# Design review: a minibinder against an ATG1a-like kinase

The target is a serine/threonine-protein kinase ATG1a-like from rosids, possibly a single domain of it, and the binder is a helical design of 91 residues. Every structure and binding verdict here comes from computation rather than experiment.

Target: MDATAEMPDAMGIIYKKALTIGTSGAVDEYMENKGSAAASYSKAMLLLSFIIGEAMNLPLKPPFSLAPAVKKQIQSYINHLQSHQCQFLTSAPFPKLSADSPNK

Starting design: SIEELREEAEEKFANLADEYLDFLVDSPKVTREDLRTFVPYFIKLVELRNKLESFSEEELKELLKKINEYKKILEKRKKEVEEEEKEEEEQ

Structure prediction before any mutation:
Amino acid sequence: MDATAEMPDAMGIIYKKALTIGTSGAVDEYMENKGSAAASYSKAMLLLSFIIGEAMNLPLKPPFSLAPAVKKQIQSYINHLQSHQCQFLTSAPFPKLSADSPNK
Amino acid sequence: SIEELREEAEEKFANLADEYLDFLVDSPKVTREDLRTFVPYFIKLVELRNKLESFSEEELKELLKKINEYKKILEKRKKEVEEEEKEEEEQ
Repeated sequence: MDATAEMPDAMGIIYKKALTIGTSGAVDEYMENKGSAAASYSKAMLLLSFIIGEAMNLPLKPPFSLAPAVKKQIQSYINHLQSHQCQFLTSAPFPKLSADSPNK
Repeated sequence: SIEELREEAEEKFANLADEYLDFLVDSPKVTREDLRTFVPYFIKLVELRNKLESFSEEELKELLKKINEYKKILEKRKKEVEEEEKEEEEQ
């Protein structure tokens, strides 16, 4: 939640919505609404990754920026959501079938 | 009066900002490119709403015209998204 203090009004609103959506995904997962959970996780990840990766390039006044520690916290949350999403959206046949690819 | 114009602008900016936010948040087809396009519009709407008390009567009239423009931009993208969803259902 420290991240909200570093965000201006409008970006903070989007960030809070992304967190709410992630929480809604967890509720949907608990309720066994897997499609809704996956969609919620996907939306939250899209918004959060935009905030940490692209929002600094927007022509804002003042310019948007995040401390590296905050970016890292948000990225960790994105990774968490991504782990849950793979349970609902995996259309990849088998990750192990691609094991002959280099680990790079 | 300027007070009535300011009150109209406040309501319309708040409603449009909510529509932008709902599109960004609720639409399953919103892309990273859409975020690059529409997040700046949303931020601008929020900024203008916060400054309404500092605007003259003529500036408020100009802002109300911009509201219609921003609404048309959003509605156009929402219709494109709806068409994309229908095409996927047909496949």

On binder helix 1, L21 and V25 flank target K17, while L24 and the loop residue S27 make backbone hydrogen bonds to target K43. Binder helix 2 runs from target E54, across the hydrophobic L46, L47 and F50, to target I14, A10 and D9. Each trial mutates the current lead, initially this design. Residues belong to the binder unless marked as the target's.

## Helix 2 and the patch around target F50

Trial 1 is S27→D + L35→M + P40→W + N50→R. S27 bonds to target K43, L35 covers target L46, L47 and F50, P40 meets target L58, and N50 bonds to target D9. The variant seems, in prediction, to bind less strongly than the current lead. M35 keeps its partners, W40 shifts to target P59 and R50 forms a salt bridge with target D9, but R32 loses a hydrogen bond to target S49. No single cause stands out.

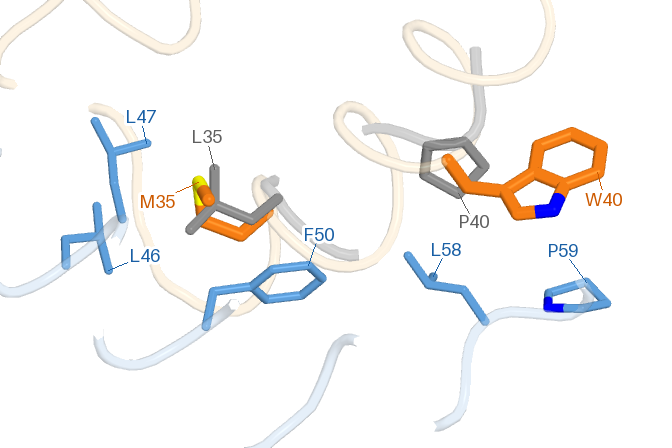
L35→M and P40→W near target L46, L47, F50, L58 and P59, with old side chains gray, new ones orange and target residues blue. Each close-up shows one of several predicted models, with close polar atoms joined by dashes; the description keeps to bonds found in a majority of the models.

Trial 2, L21→Q + L35→E, replaces the leucines lying against target I13 and K17 and against the target's F50 patch. The change is predicted to hurt binding badly. Q21 keeps its neighbors, while E35 loses target L47. Burying a carboxylate among hydrophobic residues is probably costly, though Q21 may contribute.

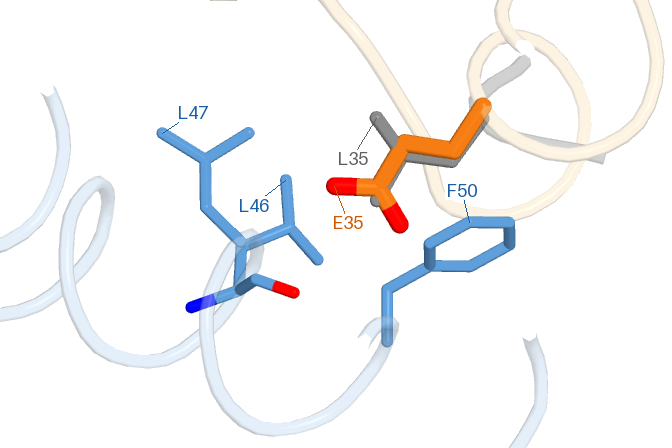
L35→E beside target L46, L47 and F50.

Trial 3 is V30→W + R32→Y + L35→F + R36→L. V30 grazes target K43 and L46, L35 fills the patch, and both arginines pair with target E54. The modelled hold loosens sharply. Both salt bridges vanish, as do the backbone bonds to target K43, and F35 misses target L46. Lost polar anchoring plausibly matters, so phenylalanine cannot be judged alone.

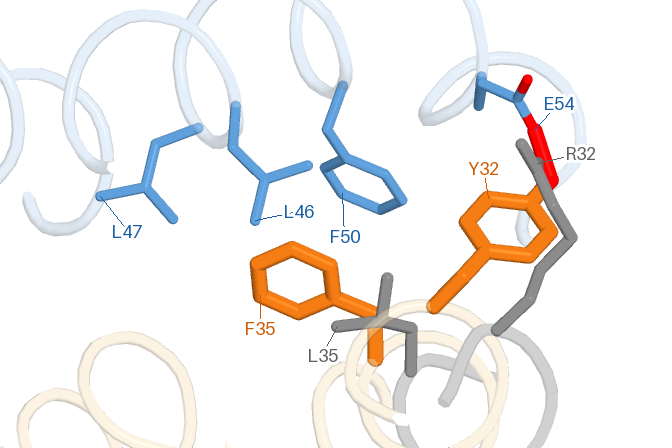
R32→Y and L35→F near target L46, L47, F50 and E54, with the old binder laid onto the new pose.

Trial 4, L35→R + K51→Q, changes the patch leucine and a lysine without a lasting partner. This variant is expected to bind far less tightly. R35 retains only target F50, and new salt bridges from helix 1 do not compensate. Charge again appears unsuited to the patch.

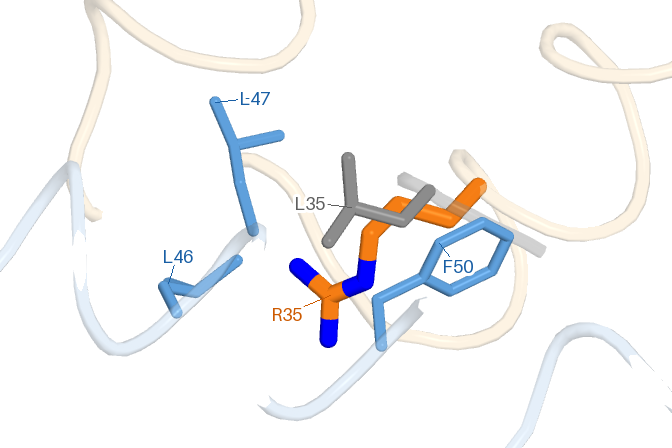
L35→R beside target L46, L47 and F50.

## Helix 2 near target D9 and A10

Trial 5 is V30→A + V46→M + E47→K + N50→E. V30 skims target K43 and L46, V46 rests on target A10, E47 brushes target K61, and N50 bonds to target D9. Predicted binding seems about as strong as the current lead's. M46 stays on target A10, K47 bonds to the backbone of target K61, and E50 brings a like charge near target D9. Gains and penalties may cancel.

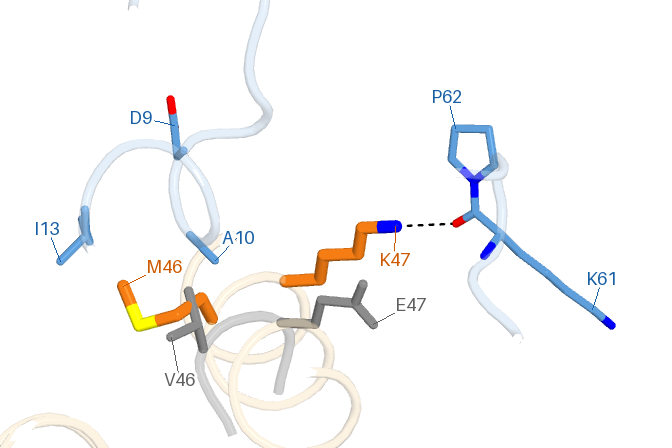
V46→M and E47→K near target D9, A10, I13, K61 and P62.

## The shared face of helices 1 and 2

Trial 6, L21→W + L24→A + R32→E + L35→M, alters residues whose partners include target I13, K43, E54 and F50, respectively. It greatly hurts computed binding. The binder cannot be placed reliably, so repulsion between E32 and target E54 is only a possible cause.

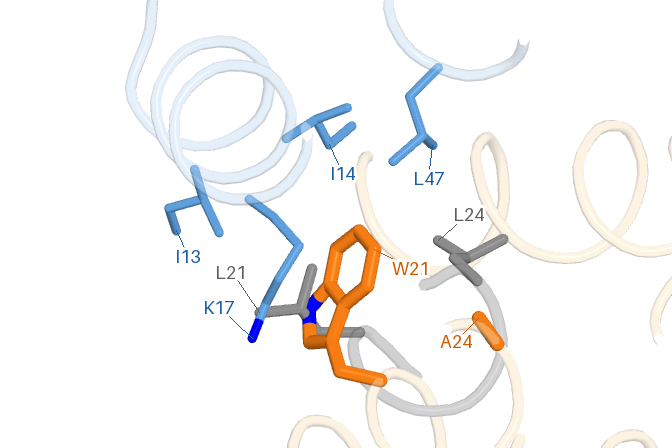
L21→W and L24→A near target I13, I14, K17 and L47.

Trial 7 is L21→E + L35→V + R36→I + F42→H. The leucines meet target I13 and F50, R36 pairs with target E54, and F42 covers target A10, I13 and I14. The predicted hold becomes much looser, and the binding geometry is uncertain. Making hydrophobic contacts polar while removing a salt bridge probably costs too much.

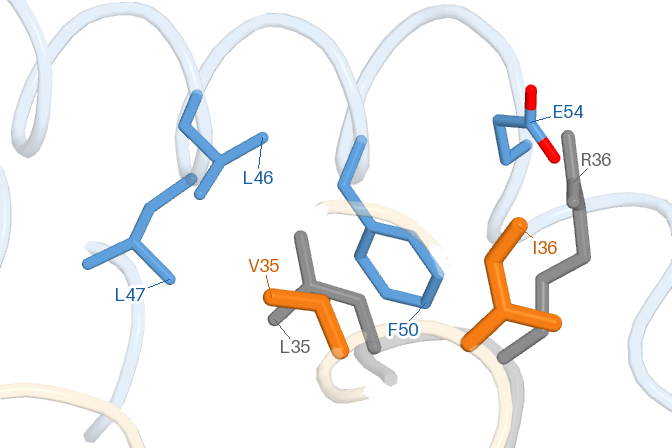
L35→V and R36→I near target L46, L47, F50 and E54.

Trial 8, L35→W + E84→L, changes the patch leucine and a helix 3 residue outside the interface. This variant is predicted to bind more tightly and becomes the current lead. W35 spans target L46, L47 and F50. Helix 1 resettles: D18 and D22 pair with target K17, L21 moves from target I13 to I14, and L24 loses its backbone bond. Since L84 has no lasting contact, tryptophan's broad ring is the likelier cause, although it is not tested alone.

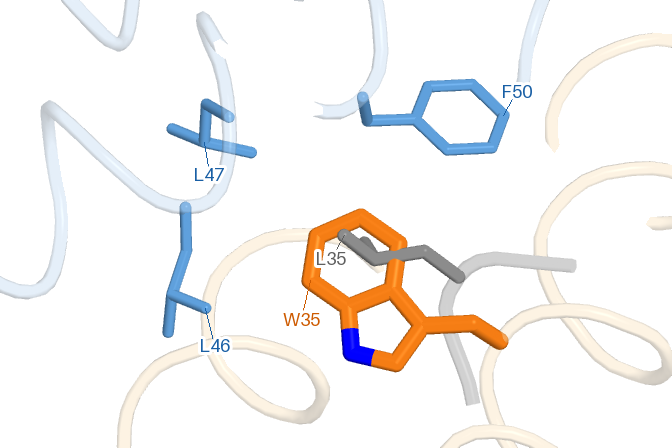
L35→W beside target L46, L47 and F50.

## The middle of helix 2 and the periphery

Trial 9, K29→S + P40→T, changes two residues without stable contacts in the current lead. The variant seems to bind about as strongly in the model and is not kept. T40 only grazes target L58 and P59, while V39 loses target L58, suggesting little net change in packing.

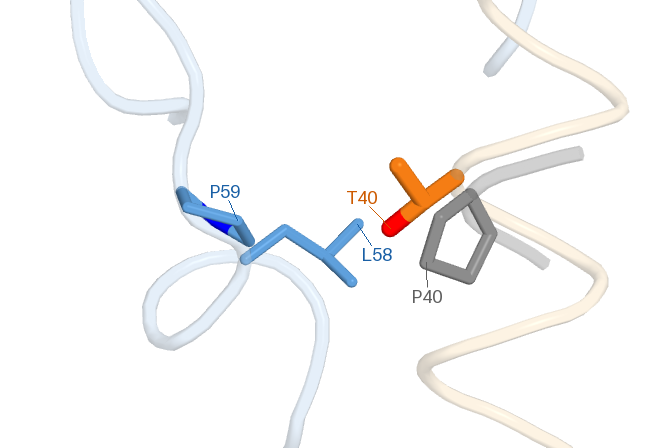
P40→T beside target L58 and P59.

Trial 10 is V39→G + F42→L. V39 sits against target F50 and L58, and F42 against target A10, I13 and I14. The pair severely hurts predicted binding, leaving no dependable pose. Glycine may open a cavity and weaken the helix, but its effect is not separated from leucine's.

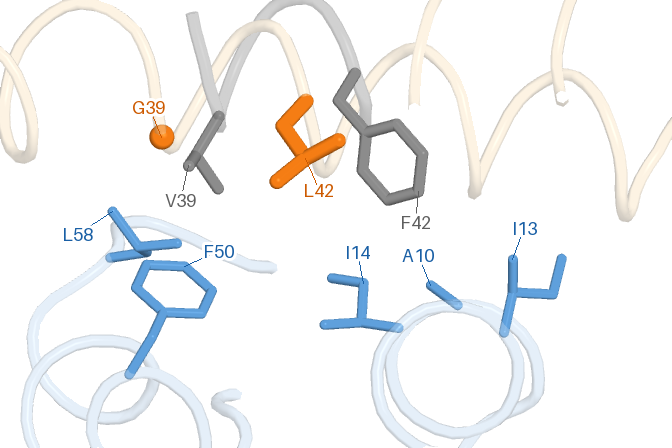
V39→G and F42→L near target A10, I13, I14, F50 and L58.

Trial 11, N15→K + K61→E, alters binder residues with no persistent target partner. The computed hold is essentially unchanged, and the current lead stays. Neither new side chain engages the target, which probably explains the tolerance.

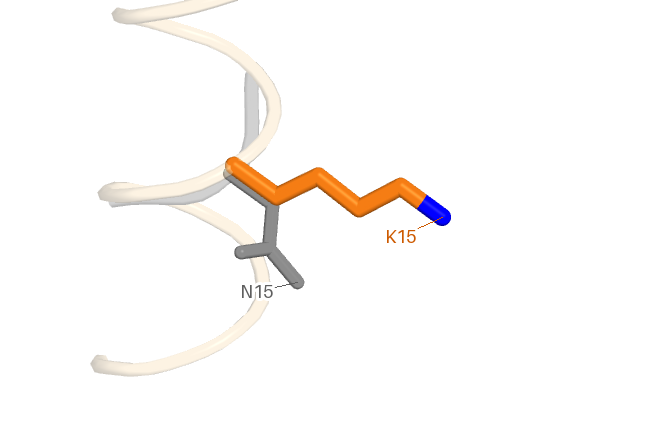
N15→K, with no target residue close enough to draw.

Trial 12 is D26→A + V46→G. D26 now pairs with target K43, and V46 touches target D9, A10 and I13. The variant is expected to bind far less tightly. Both positions lose their contacts, so the missing salt bridge, lost packing and glycine's flexibility could each contribute.

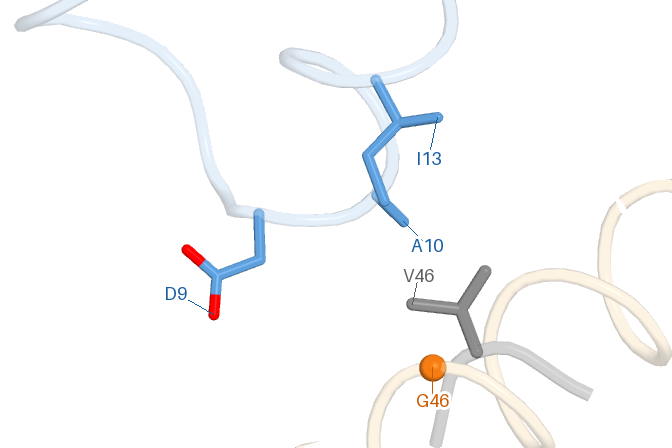
V46→G beside target D9, A10 and I13.

## Both helices around target I14 and K17

Trial 13 is L21→F + D22→Y + V25→Q + P28→A. L21 meets target I14 and K17, D22 pairs with that lysine, V25 lies against target K43, L46 and L47, and P28 has no steady partner. Modelled binding seems much weaker, with no trustworthy placement. Crowding by two rings and a polar residue at 25 are possible reasons.

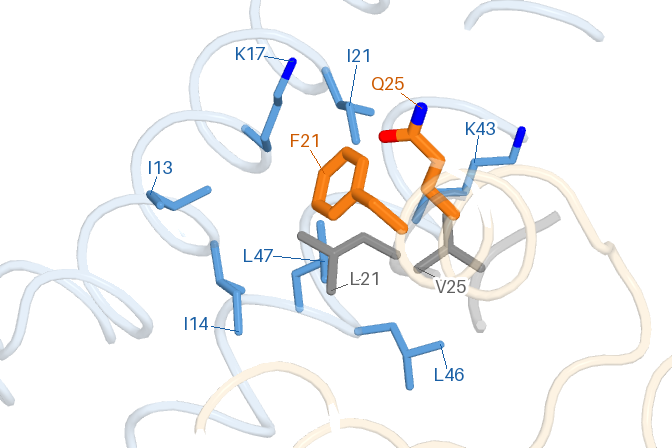
L21→F and V25→Q near target I14, K17, K43, L46 and L47.

Trial 14, L21→G + V39→W, changes the contacts with target I14 and K17 and with target F50 and L58. It is predicted to hurt binding greatly, and the complex is too uncertain to read. A gap under one helix and excess bulk under the other could prevent seating.

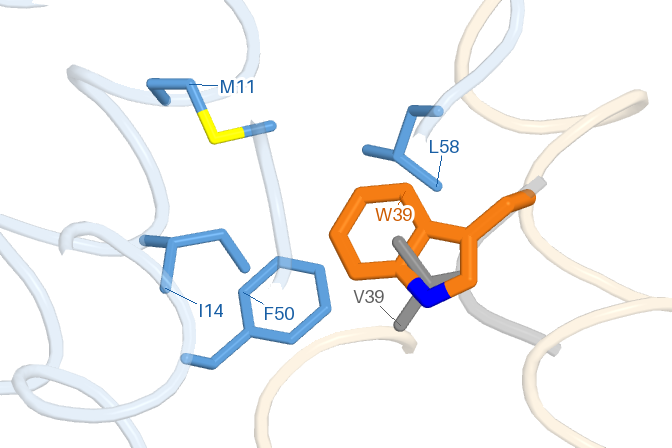
V39→W near target M11, I14, F50 and L58.

Trial 15 is V25→T + I43→V. V25 touches target K43, L46 and L47, and I43 touches target A10 and L60. The predicted hold loosens. All those partners remain, so the contacts do not explain it; threonine's hydroxyl may be poorly accommodated beside the target's leucines.

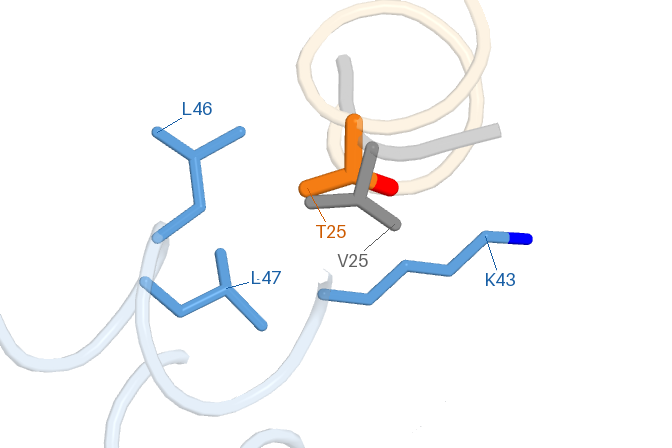
V25→T beside target K43, L46 and L47.

Trial 16 is D22→N + P40→T + F42→L + I43→V. D22 pairs with target K17, P40 is unengaged, F42 covers target A10, I13 and I14, and I43 meets target A10 and L60. This variant is computed to bind more tightly, and all four mutations enter the current lead. N22 hydrogen-bonds to target K17, L42 keeps only target I14, and V43 retains both partners. F13 and L21 gain target I13, and R36 gains target L58. Smaller side chains may let the helices settle closer, but F42→L and I43→V each appear in an earlier losing pair, so context seems important.

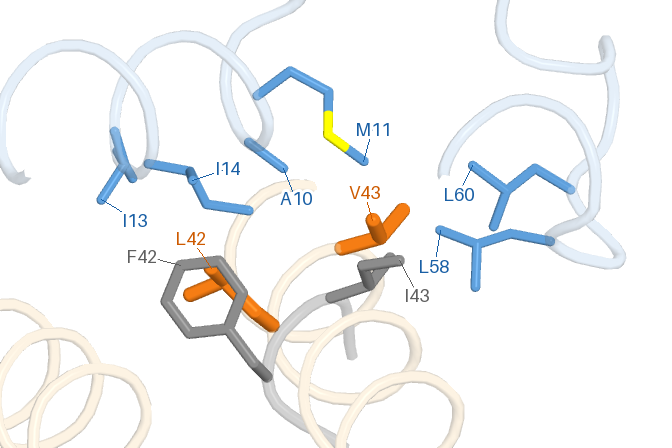
F42→L and I43→V near target A10, I13, I14 and L60.

Trial 17, N22→D + F38→K, changes a hydrogen-bond partner of target K17 and a phenylalanine without lasting target contact. The variant seems, by prediction, to bind less strongly. D22 regains its salt bridge and K38 finds no partner, so the contacts give no clear cause. F38 may support the binder's own packing.

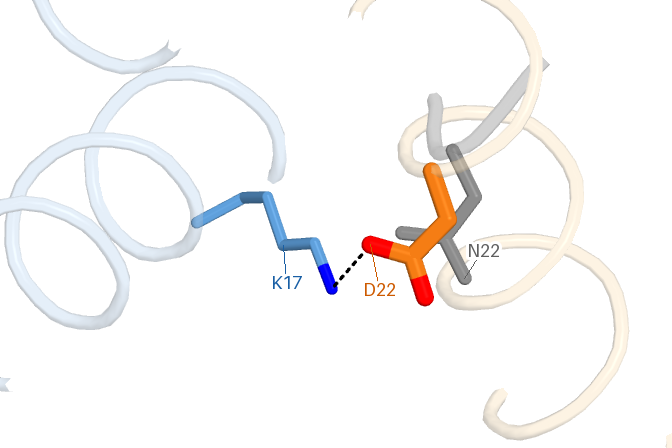
N22→D beside target K17.

## The edge from target E54 to L60

Trial 18 is D26→E + R32→L + L42→Q + N50→Y. The old residues engage target K43, E54, I14 and D9, respectively. The combination sharply hurts predicted binding. L32 reaches target F50, N57 and L58, and Q42 meets target I14 and K17, but both salt bridges and the bond to target D9 disappear. Those polar links may keep the binder in register.

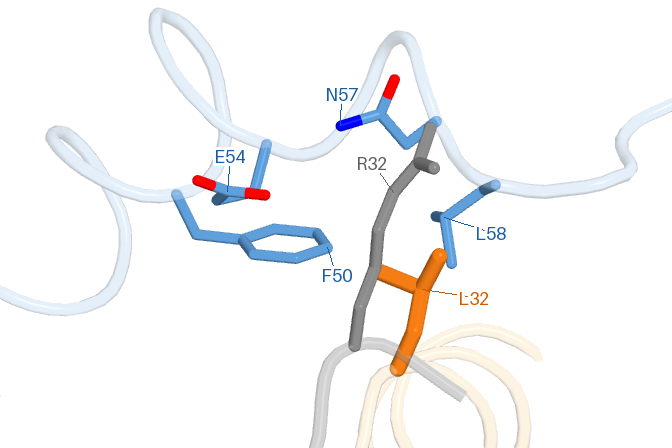
R32→L near target F50, E54, N57 and L58, with the old binder laid onto the new pose.

Trial 19 is R36→Y + V39→E + T40→M + N50→H. R36 touches target L58, T40 skims it, V39 sits among target I14, F50 and L58, and N50 bonds to target D9. The modelled hold loosens. Y36 gains hydrogen bonds to target E54 and N57, M40 lies along target L58 to L60, and H50 keeps its bond. Burying the charge of E39 may outweigh the added contacts.

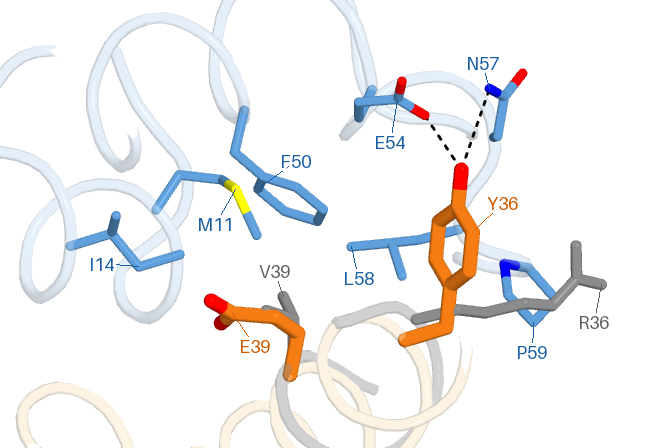
R36→Y and V39→E near target I14, F50, E54, N57 and L58.

## The interface as a whole

The best predicted design comes from trial 16 and differs from the start by D22→N + L35→W + P40→T + F42→L + I43→V + E84→L.

Final design: SIEELREEAEEKFANLADEYLNFLVDSPKVTREDWRTFVTYLVKLVELRNKLESFSEEELKELLKKINEYKKILEKRKKEVEELEKEEEEQ

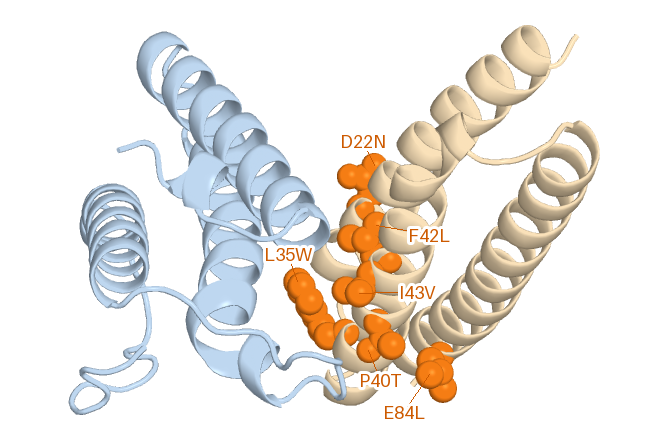
The final complex, with the target pale blue, the binder pale orange and side chains that differ from the start as orange spheres.

The predictions favor a hydrophobic center: tryptophan at 35 over target L46, L47 and F50, leucine at 21 beside target I13 and I14, and compact nonpolar side chains at 25 and 39. L42 and V43 suit the surface around target I14 and A10 in combination, while 46 appears to accept valine or methionine. At the rim, they favor D18 and N22 toward target K17, D26 toward target K43, R32 toward target E54, and a hydrogen-bonding residue at 50 toward target D9.

They disfavor charge at 35 or 39, polar residues at 21 or 25, glycine in the contact face, and replacing R32. Because every trial combines mutations, these preferences remain inferences, with the clearest warning being against charge on the target's F50 patch.